Side-chain replacements in a minibinder against a Vibrio response regulator

The site considered here poses a problem of mixed chemistry. Leucine, methionine and phenylalanine side chains offer surface to bury, but they lie among aspartate, glutamine and histidine, which give up water at a cost unless they find polar partners. A binder must accommodate both kinds, across a surface assembled from helices, short strands and loops. The target is a DNA-binding response regulator from Vibrio, possibly a single domain of it, and the binder is a three-helix protein of 66 residues. All structures and binding outcomes described here are computed predictions, and none comes from an assay.

Target sequence: MGLDNSSANILLVEDDHDLAQLVEMHLKFQGQNVHTTPSFQAASELVDEKEFDLLVLDRGLPDGDGLDICYQLRKQNNWTPVLMLTARDGEMDKVEGLEAGVDDYITKPFSVLEFQARVRNILRRASQACPSKETISTPNSLSFGELTIDLSCIRYR

Starting binder sequence: SIYSEKIRIEIEFYQIANEILKAKDKKEARKLLEKLKKVYERYREIGGENSMLKNMVKEFIELLEQ

Predicted structure:
């Protein structure tokens, strides 16, 4: 059996290398399993081949629009949660997202704190987890408000 | 841009934080913590503000400097 059955499998589709690296490192620090790709085509293939608990999709990909992946999923009756990353906060972009069935969006530039809060809300709603669980620490963890560190891997305790 | 610079420093911060979690002993972890503090100082010097990073430094101090 695997080590951790509470980890989410997250697909991150972002072509800005530094931003993708930051977001991936943050999510992995939270104990999540992260698959990262910079391209629309690779992301499209991955969602056909694997099941994810959350898709984090950039709209401005060099080879496509991440919103079209959401359309692709919804056509297949696949309701995997989608968080859109966008450089635009216009009314038309929001309407487009709602019509495509995205769960939330976040406007660049964003802070890791804002990102974490939106991811937590989406995953909580998808799992229908009790809201109070976010305030309970496990014996082998450190809590930093909305951030929890798994201490079970530390060798020097 | 200042946004991009903040991202790069945050990446460096997470890299060191992960090294602290993977350190073989407390001596190595404490050395890494001093490096983490300096990275956090640089983040603040360019106007970076992130209470999560501040709290992580505080928690690592409590873990390692006792």
């Amino acid at each position: 059996m695997g080590l951790d059955n509470s980890s989410a499998n997250i697909l991150l589709v972002e072509d800005d290398h530094d931003l993708a690296q930051l977001v991936e490192m943050h999510l992995k620090f939270q104990g999540q399993n992260v698959h990262t790709t910079p391209s629309f085509q690779a992301a499209s293939e991955l969602v056909d081949e694997k099941e994810f608990d959350l898709l984090v999709l950039d709209r401005g990909l060099p080879d496509g629009d991440g919103l079209d992946i959401c359309y692709q999923l919804r056509k297949q009756n696949n309701w995997t949660p989608v968080l859109m990353l966008t450089a635009r906060d216009g009314e038309m972009d929001k309407v487009e997202g709602l019509e495509a069935g995205v769960d939330d969006y976040i406007t660049k530039p964003f802070s890791v704190l804002e990102f974490q809060a939106r991811v937590r809300n989406i995953l909580r709603r998808a799992s229908q987890a009790c809201p109070s669980k976010e305030t309970i620490s496990t014996p082998n963890s450190l809590s930093f408000g909305e951030l929890t560190i798994d201490l079970s891997c530390i060798r020097y305790r | 841009s200042i946004y991009s610079e903040k991202i790069r420093i945050e990446i460096e911060f997470y890299q060191i934080a992960n090294e602290i979690l993977k350190a073989k002993d407390k001596k190595e972890a404490r050395k890494l913590l001093e490096k983490l503090k300096k990275v956090y100082e640089r983040y603040r010097e360019i106007g970076g503000e992130n209470s999560m990073l501040k709290n992580m430094v505080k928690e690592f101090i409590e873990l390692l400097e006792q």

In the starting model, the binder's first helix runs along the target helix bearing Asp18, Leu22, Met25, His26 and Phe29. Its third helix meets the target's Leu113 and Phe144, and the region around its first loop meets the target's Tyr156. Each design is compared with the working design, the best so far, and its replacements are carried forward only if predicted binding improves. Replaced residues always belong to the binder.

1. The first design has tyrosine in place of Arg8, which forms a salt bridge with the target's Asp18, and leucine in place of Phe60, which grazes the target's Phe29 and Ile149. If these replacements are made, the binder is predicted to bind far worse. No reliable pose emerges. Losing the charge pair is a plausible cause, but the smaller residue at position 60 could also loosen the helical bundle.

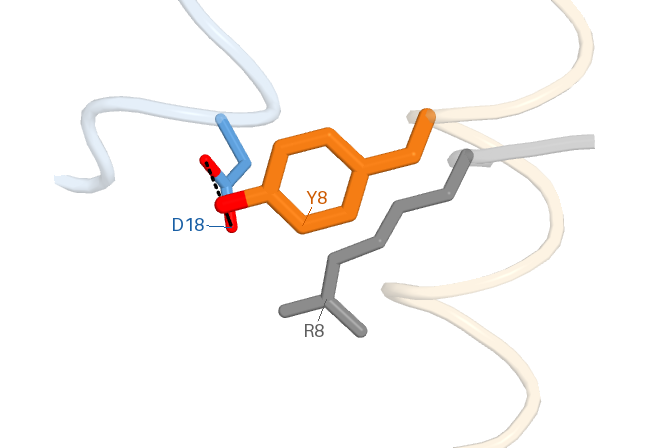
Tyrosine in place of Arg8 near the target's Asp18, with the old side chain gray, the new one orange and target residues blue. Dashes in these pictures mark polar contacts in a single prediction; only those that persist from model to model count as bonds in the text.

2. Glutamate is put in place of Ile2, which has no steady contact with the target, and tyrosine in place of Asn18, which rests on the target's Phe29. Once this variant is adopted, the modelled binder holds the target far more loosely. Glu2 also stays clear of the target, while Tyr18 only brushes Phe29. The ring may be too bulky to settle there, although the two effects cannot be separated.

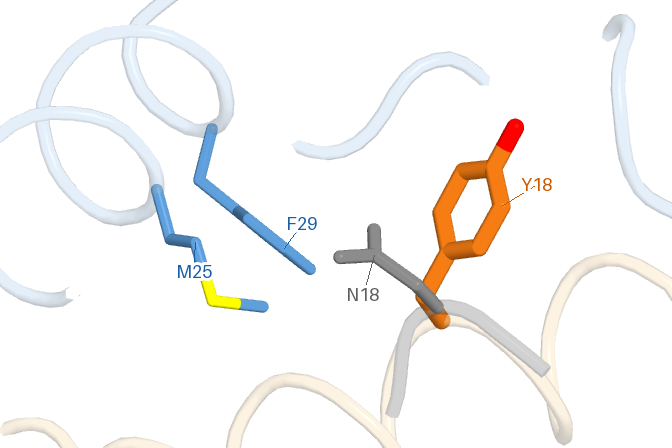
Tyrosine in place of Asn18, with the target's Met25 and Phe29.

3. This design has methionine in place of Glu10, a first-helix residue lying against the target's Leu22. The variant shows poorer predicted binding. Met10 keeps that contact and also reaches the target's Val112, so the contacts do not explain the decline. The position may be partly exposed and better served by a polar tip.

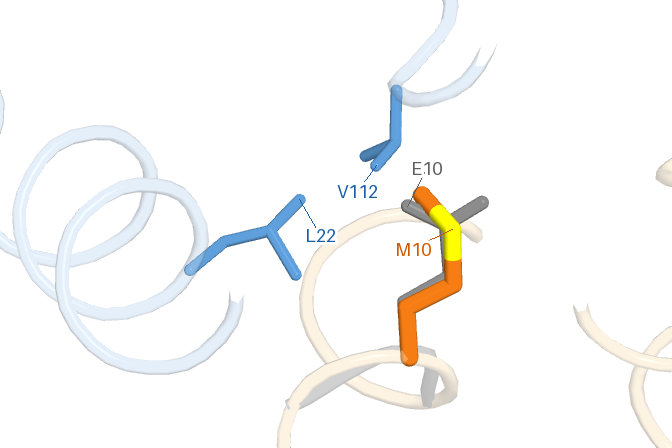
Methionine in place of Glu10, with the target's Leu22 and Val112.

4. Methionine is next tried in place of Asn18, the neighbor of the target's Phe29. The replacement is best thought of as a downgrade to predicted binding. Met18 touches the target's Met25 as well as Phe29, yet the added nonpolar contact brings no benefit. Together with the tyrosine design, this hints that a compact, polar residue suits the position.

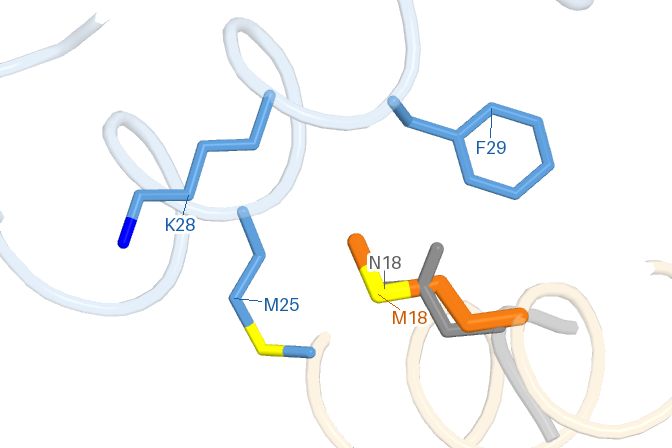
Methionine in place of Asn18, with the target's Met25, Lys28 and Phe29.

5. In the third helix, glutamate stands in place of Asn55, which leans on the target's Phe144. If this replacement is made, the binder is expected to bind about equally well. Glu55 meets the same ring, suggesting that this contact is indifferent to a little extra length and a negative charge. Asn55 is retained.

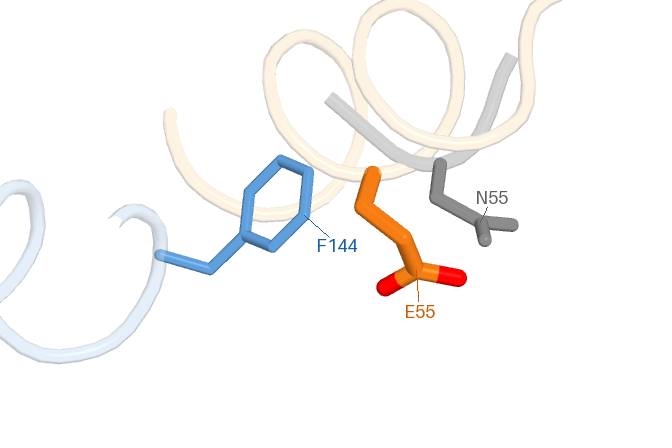
Glutamate in place of Asn55, with the target's Phe144.

6. Phenylalanine is introduced in place of both Glu10, beside the target's Leu22, and Tyr14, which lies against the target's Leu22, Met25, His26 and Phe29 and hydrogen bonds to His26. With the pair adopted, predicted binding becomes far weaker. The complex has no dependable pose. Phe14 lacks the hydroxyl for that hydrogen bond and Phe10 puts a bulky ring where an acid stood, so either could be responsible.

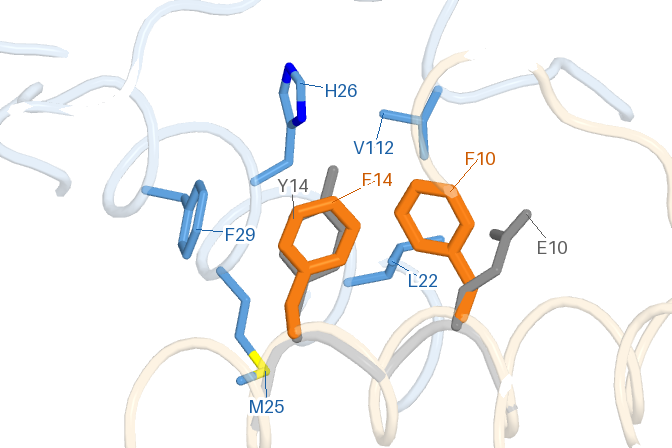
Phenylalanine in place of Tyr14 and Glu10, laid onto the earlier design's pose, with the target's Leu22, Met25, His26, Phe29 and Val112.

7. This design combines isoleucine in place of Glu10, which touches the target's Leu22, with phenylalanine in place of Lys26, which lies against the target's Tyr156 from the second helix. The variant shows far poorer computed binding. It cannot be placed on the target with confidence. Both replacements exchange a charged side chain for a hydrophobic one, and this design alone cannot apportion the loss.

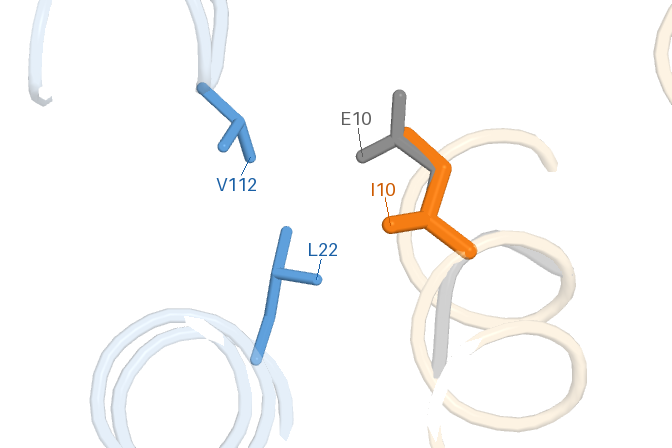
Isoleucine in place of Glu10, laid onto the earlier design's pose, with the target's Leu22 and Val112.

8. Tryptophan is set in place of Lys24, a loop residue skimming the target's Arg155, and phenylalanine in place of Met56, which nestles against the target's Phe29, Phe144 and Leu147. The pair amounts to a large downgrade in predicted binding. Trp24 lies against the target's Arg157, with a hydrogen bond between their backbones, while Phe56 touches the target's Phe29, Leu142 and Phe144. These contacts look reasonable, but a rigid ring may fit that cluster less well than flexible methionine.

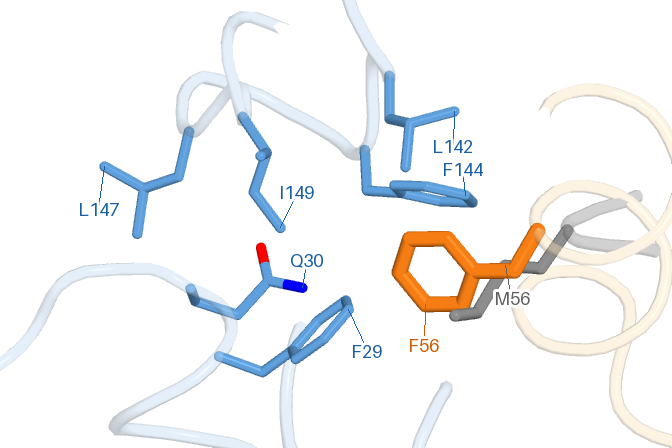
Phenylalanine in place of Met56, with the target's Phe29, Gln30, Leu142, Phe144, Leu147 and Ile149.

9. Here tyrosine is in place of Ile7, which contacts the target's Asp18 and Leu22, and leucine is in place of Tyr14, the hydrogen-bond partner of the target's His26. If both replacements are made, the binder is predicted to bind far worse. No convincing pose is found. Enlarging one side chain and shrinking another on the same helical face may spoil its match to the target helix.

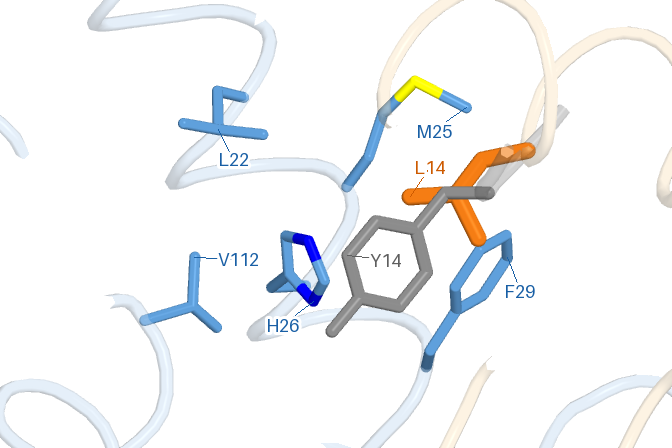
Leucine in place of Tyr14, with the target's Leu22, Met25, His26, Phe29 and Val112.

10. Asparagine is used in place of Asp25, which grazes the target's Tyr156, and histidine in place of Lys26, which rests on the same ring. Once this variant is adopted, the modelled binder holds the target much as before. Asn25 has no steady contact, the new histidine meets the target's Leu147, and the binder's Asn18 leaves the target's Phe29. This region appears able to rearrange at little net cost, and the working design stands.

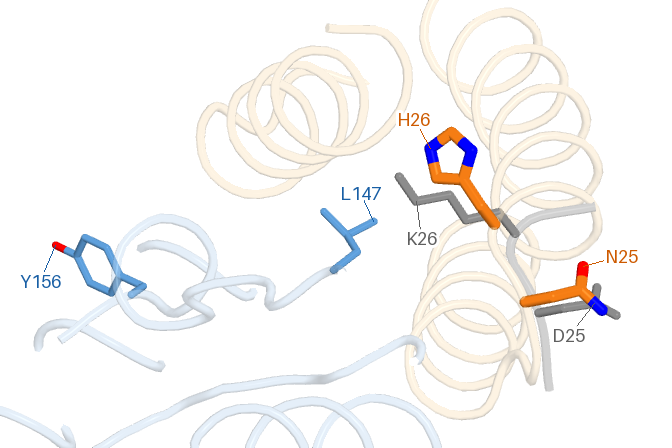
Histidine in place of Lys26 and asparagine in place of Asp25, with the target's Leu147 and Tyr156.

11. Threonine is tried in place of Ile11, which sits against the target's Asp18, Gln21 and Leu22. The variant shows far poorer predicted binding. Its placement on the target becomes uncertain. Threonine keeps the branched shape but is shorter and carries a hydroxyl, so the position probably depends on the nonpolar bulk with which isoleucine covers Leu22.

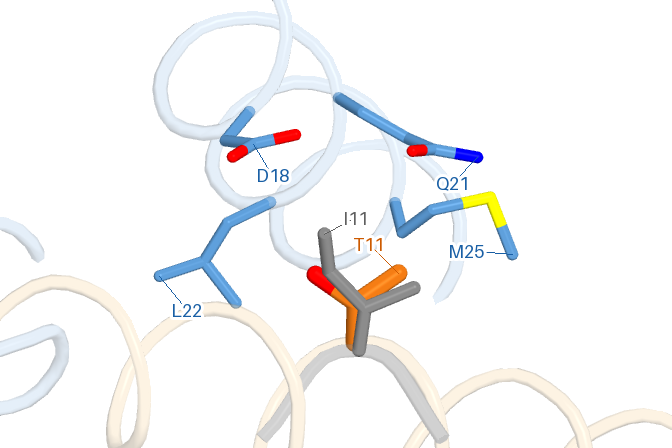
Threonine in place of Ile11, with the target's Asp18, Gln21, Leu22 and Met25.

12. Isoleucine now appears alone in place of Glu10, next to the target's Leu22. This counts as a large downgrade to computed binding. Again there is no trustworthy pose, so this replacement would suffice to explain design 7, leaving Phe26 unjudged. Isoleucine fares worse than methionine, perhaps because branching near the backbone adds crowding to the loss of polarity.

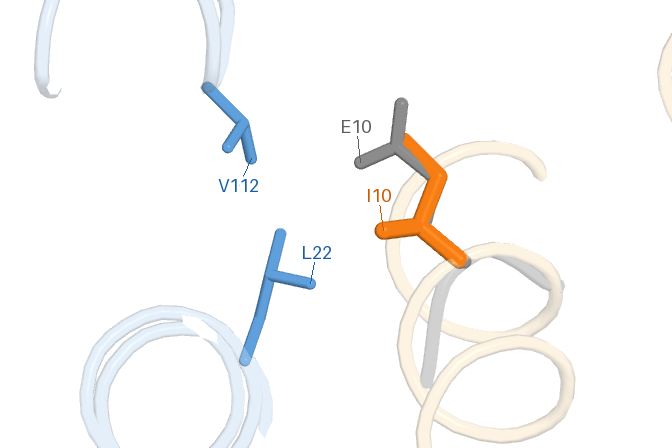
Isoleucine in place of Glu10, laid onto the earlier design's pose, with the target's Leu22 and Val112.

13. Leucine is likewise tested alone in place of Tyr14, whose contacts span the target's Leu22, Met25, His26 and Phe29. If this replacement is made, the binder is expected to bind far worse. No well-defined pose results, so design 9 need not reflect any fault in Tyr7. Leucine supplies neither the broad ring nor the hydroxyl, and hydrophobicity alone seems insufficient here.

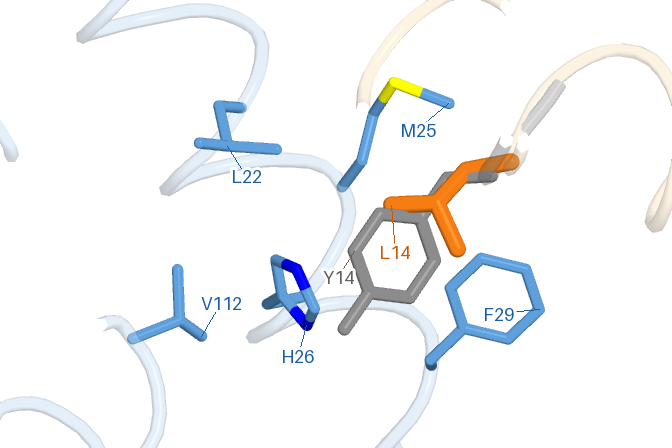
Leucine in place of Tyr14, with the target's Leu22, Met25, His26, Phe29 and Val112.

14. This design moves a hydroxyl, with phenylalanine in place of Tyr14, which hydrogen bonds to the target's His26, and tyrosine in place of Phe60, at the fringe of the target's Phe29 and Ile149. With both adopted, predicted binding is far looser. The pose is again unresolved. Every design lacking Tyr14 has fared badly, which points to its hydrogen bond, but phenylalanine is never tested alone and Tyr60 may carry its own cost.

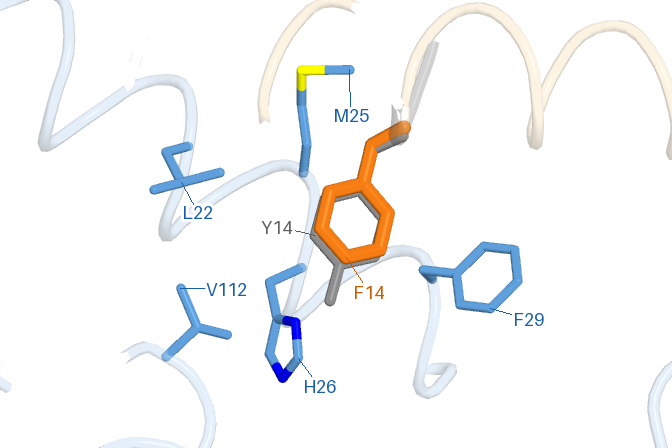
Phenylalanine in place of Tyr14, with the target's Leu22, Met25, His26, Phe29 and Val112.

15. Phenylalanine is examined by itself in place of Met56, amid the target's Phe29, Phe144 and Leu147. The variant shows far poorer modelled binding. Phe56 keeps those partners, and the binder's Asp25 gains a contact with the target's Arg157, so lost contacts are not the explanation. The ring's shape is the likelier difficulty, and this replacement is enough to account for design 8.

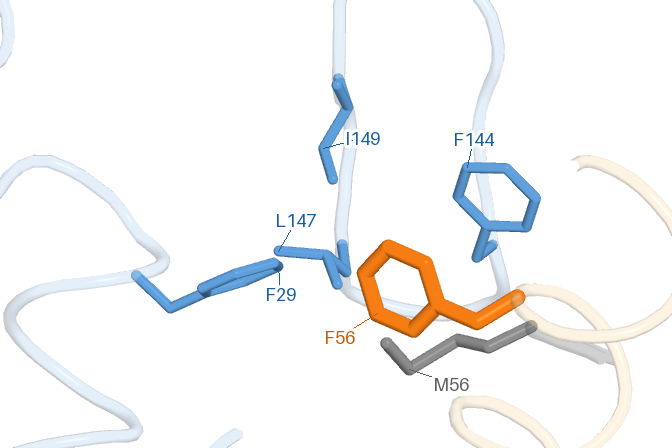
Phenylalanine in place of Met56, with the target's Phe29, Phe144, Leu147 and Ile149.

16. Arginine is put in place of Asn18, which lies on the target's Phe29, and phenylalanine in place of Leu21, which fits against the target's Phe29, Ile149 and Ile154. Together they represent a large downgrade to predicted binding. Arg18 only skims the target's Met25 and Phe29, while Phe21 keeps Phe29 but loses both isoleucines. The larger side chains may prevent this end of the helix from seating, though neither can be singled out.

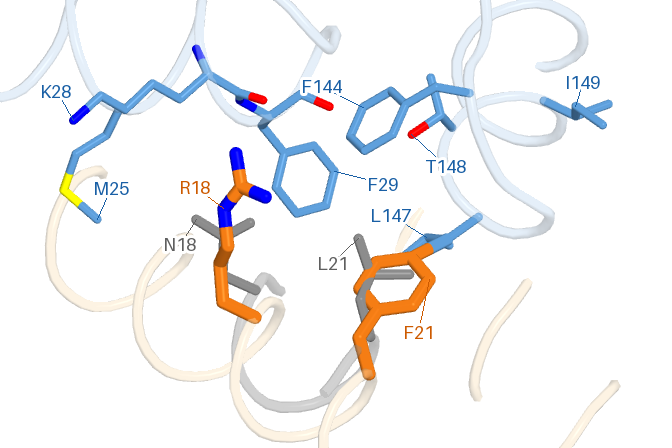
Phenylalanine in place of Leu21 and arginine in place of Asn18, with target residues including Met25, Phe29, Phe144 and Ile149.

17. At the start of the third helix, tyrosine stands in place of Ser51, which grazes the target's Leu113, and phenylalanine in place of Met52, which contacts the target's His26, Val112, Leu113 and Leu147. If these replacements are made, the binder is predicted to bind better. Tyr51 lies against the target's Leu113 and Tyr156, while Phe52 meets its His26, Leu113, Gln116 and Tyr156. The rings plausibly cover the surface around Leu113 more fully, although the credit belongs to the pair. Both enter the working design.

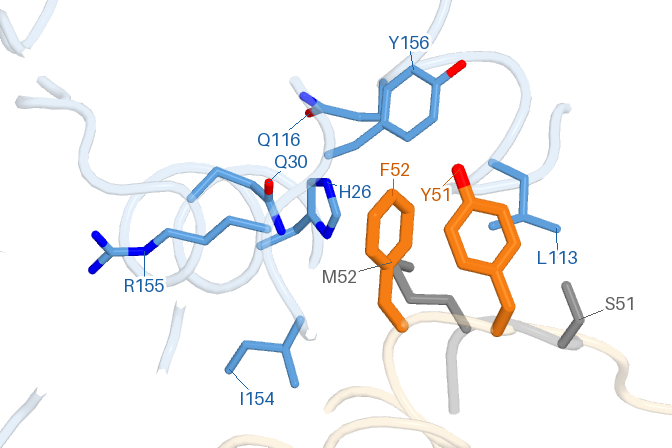
Phenylalanine in place of Met52 and tyrosine in place of Ser51, with target residues including His26, Leu113, Gln116 and Tyr156.

18. On that background, glutamine is introduced in place of Glu10, beside the target's Leu22. Once this variant is adopted, the modelled binder holds the target more tightly. Gln10 keeps the same contact, while the binder's Tyr3 and Asn50 lose touch with the target's Phe110 and Leu113, respectively, so the contacts do not explain the gain. An amide may be cheaper to bury partly than a carboxylate, while retaining the polarity that methionine and isoleucine lack. Gln10 is carried forward.

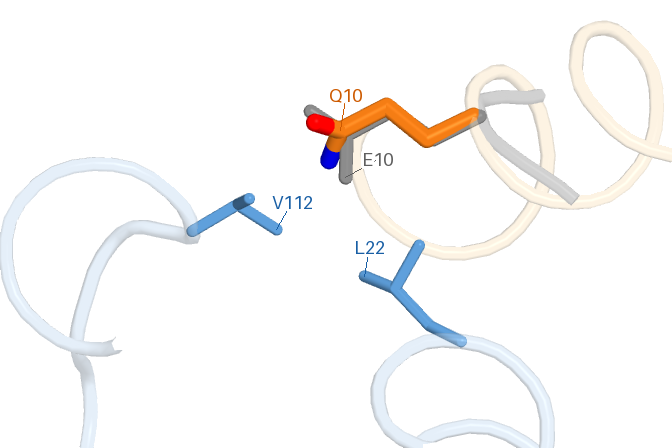
Glutamine in place of Glu10, with the target's Leu22 and Val112.

Design 18, carrying Gln10, Tyr51 and Phe52, is the best overall. It is predicted to bind far better than the starting binder, and its interface is modelled with confidence.

Final binder sequence: SIYSEKIRIQIEFYQIANEILKAKDKKEARKLLEKLKKVYERYREIGGENYFLKNMVKEFIELLEQ

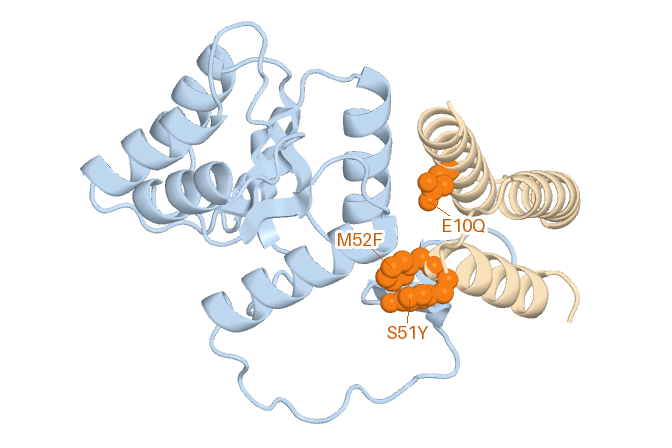
The whole final complex, with the target pale blue, the binder pale orange and the side chains that differ from the start shown as orange spheres.

The predictions favor a binder whose first helix closely matches the target helix from Asp18 to Phe29. The clearest preferences are for nonpolar bulk at Ile11, over the target's Leu22, and for Tyr14, with its ring and its hydrogen bond to the target's His26. Position 10 does best with a neutral, polar glutamine, and position 18 with the compact asparagine. The binder's Ile7, its Arg8 salt bridge to the target's Asp18, and its Leu21 against the target's Phe29 and Ile149 are worth keeping, though none is tested alone.

In the third helix, the predictions favor the aromatic pair Tyr51 and Phe52 around the target's Leu113, but flexible Met56 against the target's Phe29 and Phe144. The binder's positions 25, 26 and 55 appear to tolerate the polar substitutes tried. The replacements to avoid are hydrophobic residues at position 10, threonine at 11, loss of tyrosine at 14, larger side chains at 18 and phenylalanine at 56. On this surface, an added nonpolar contact is not in itself a sign of better predicted binding.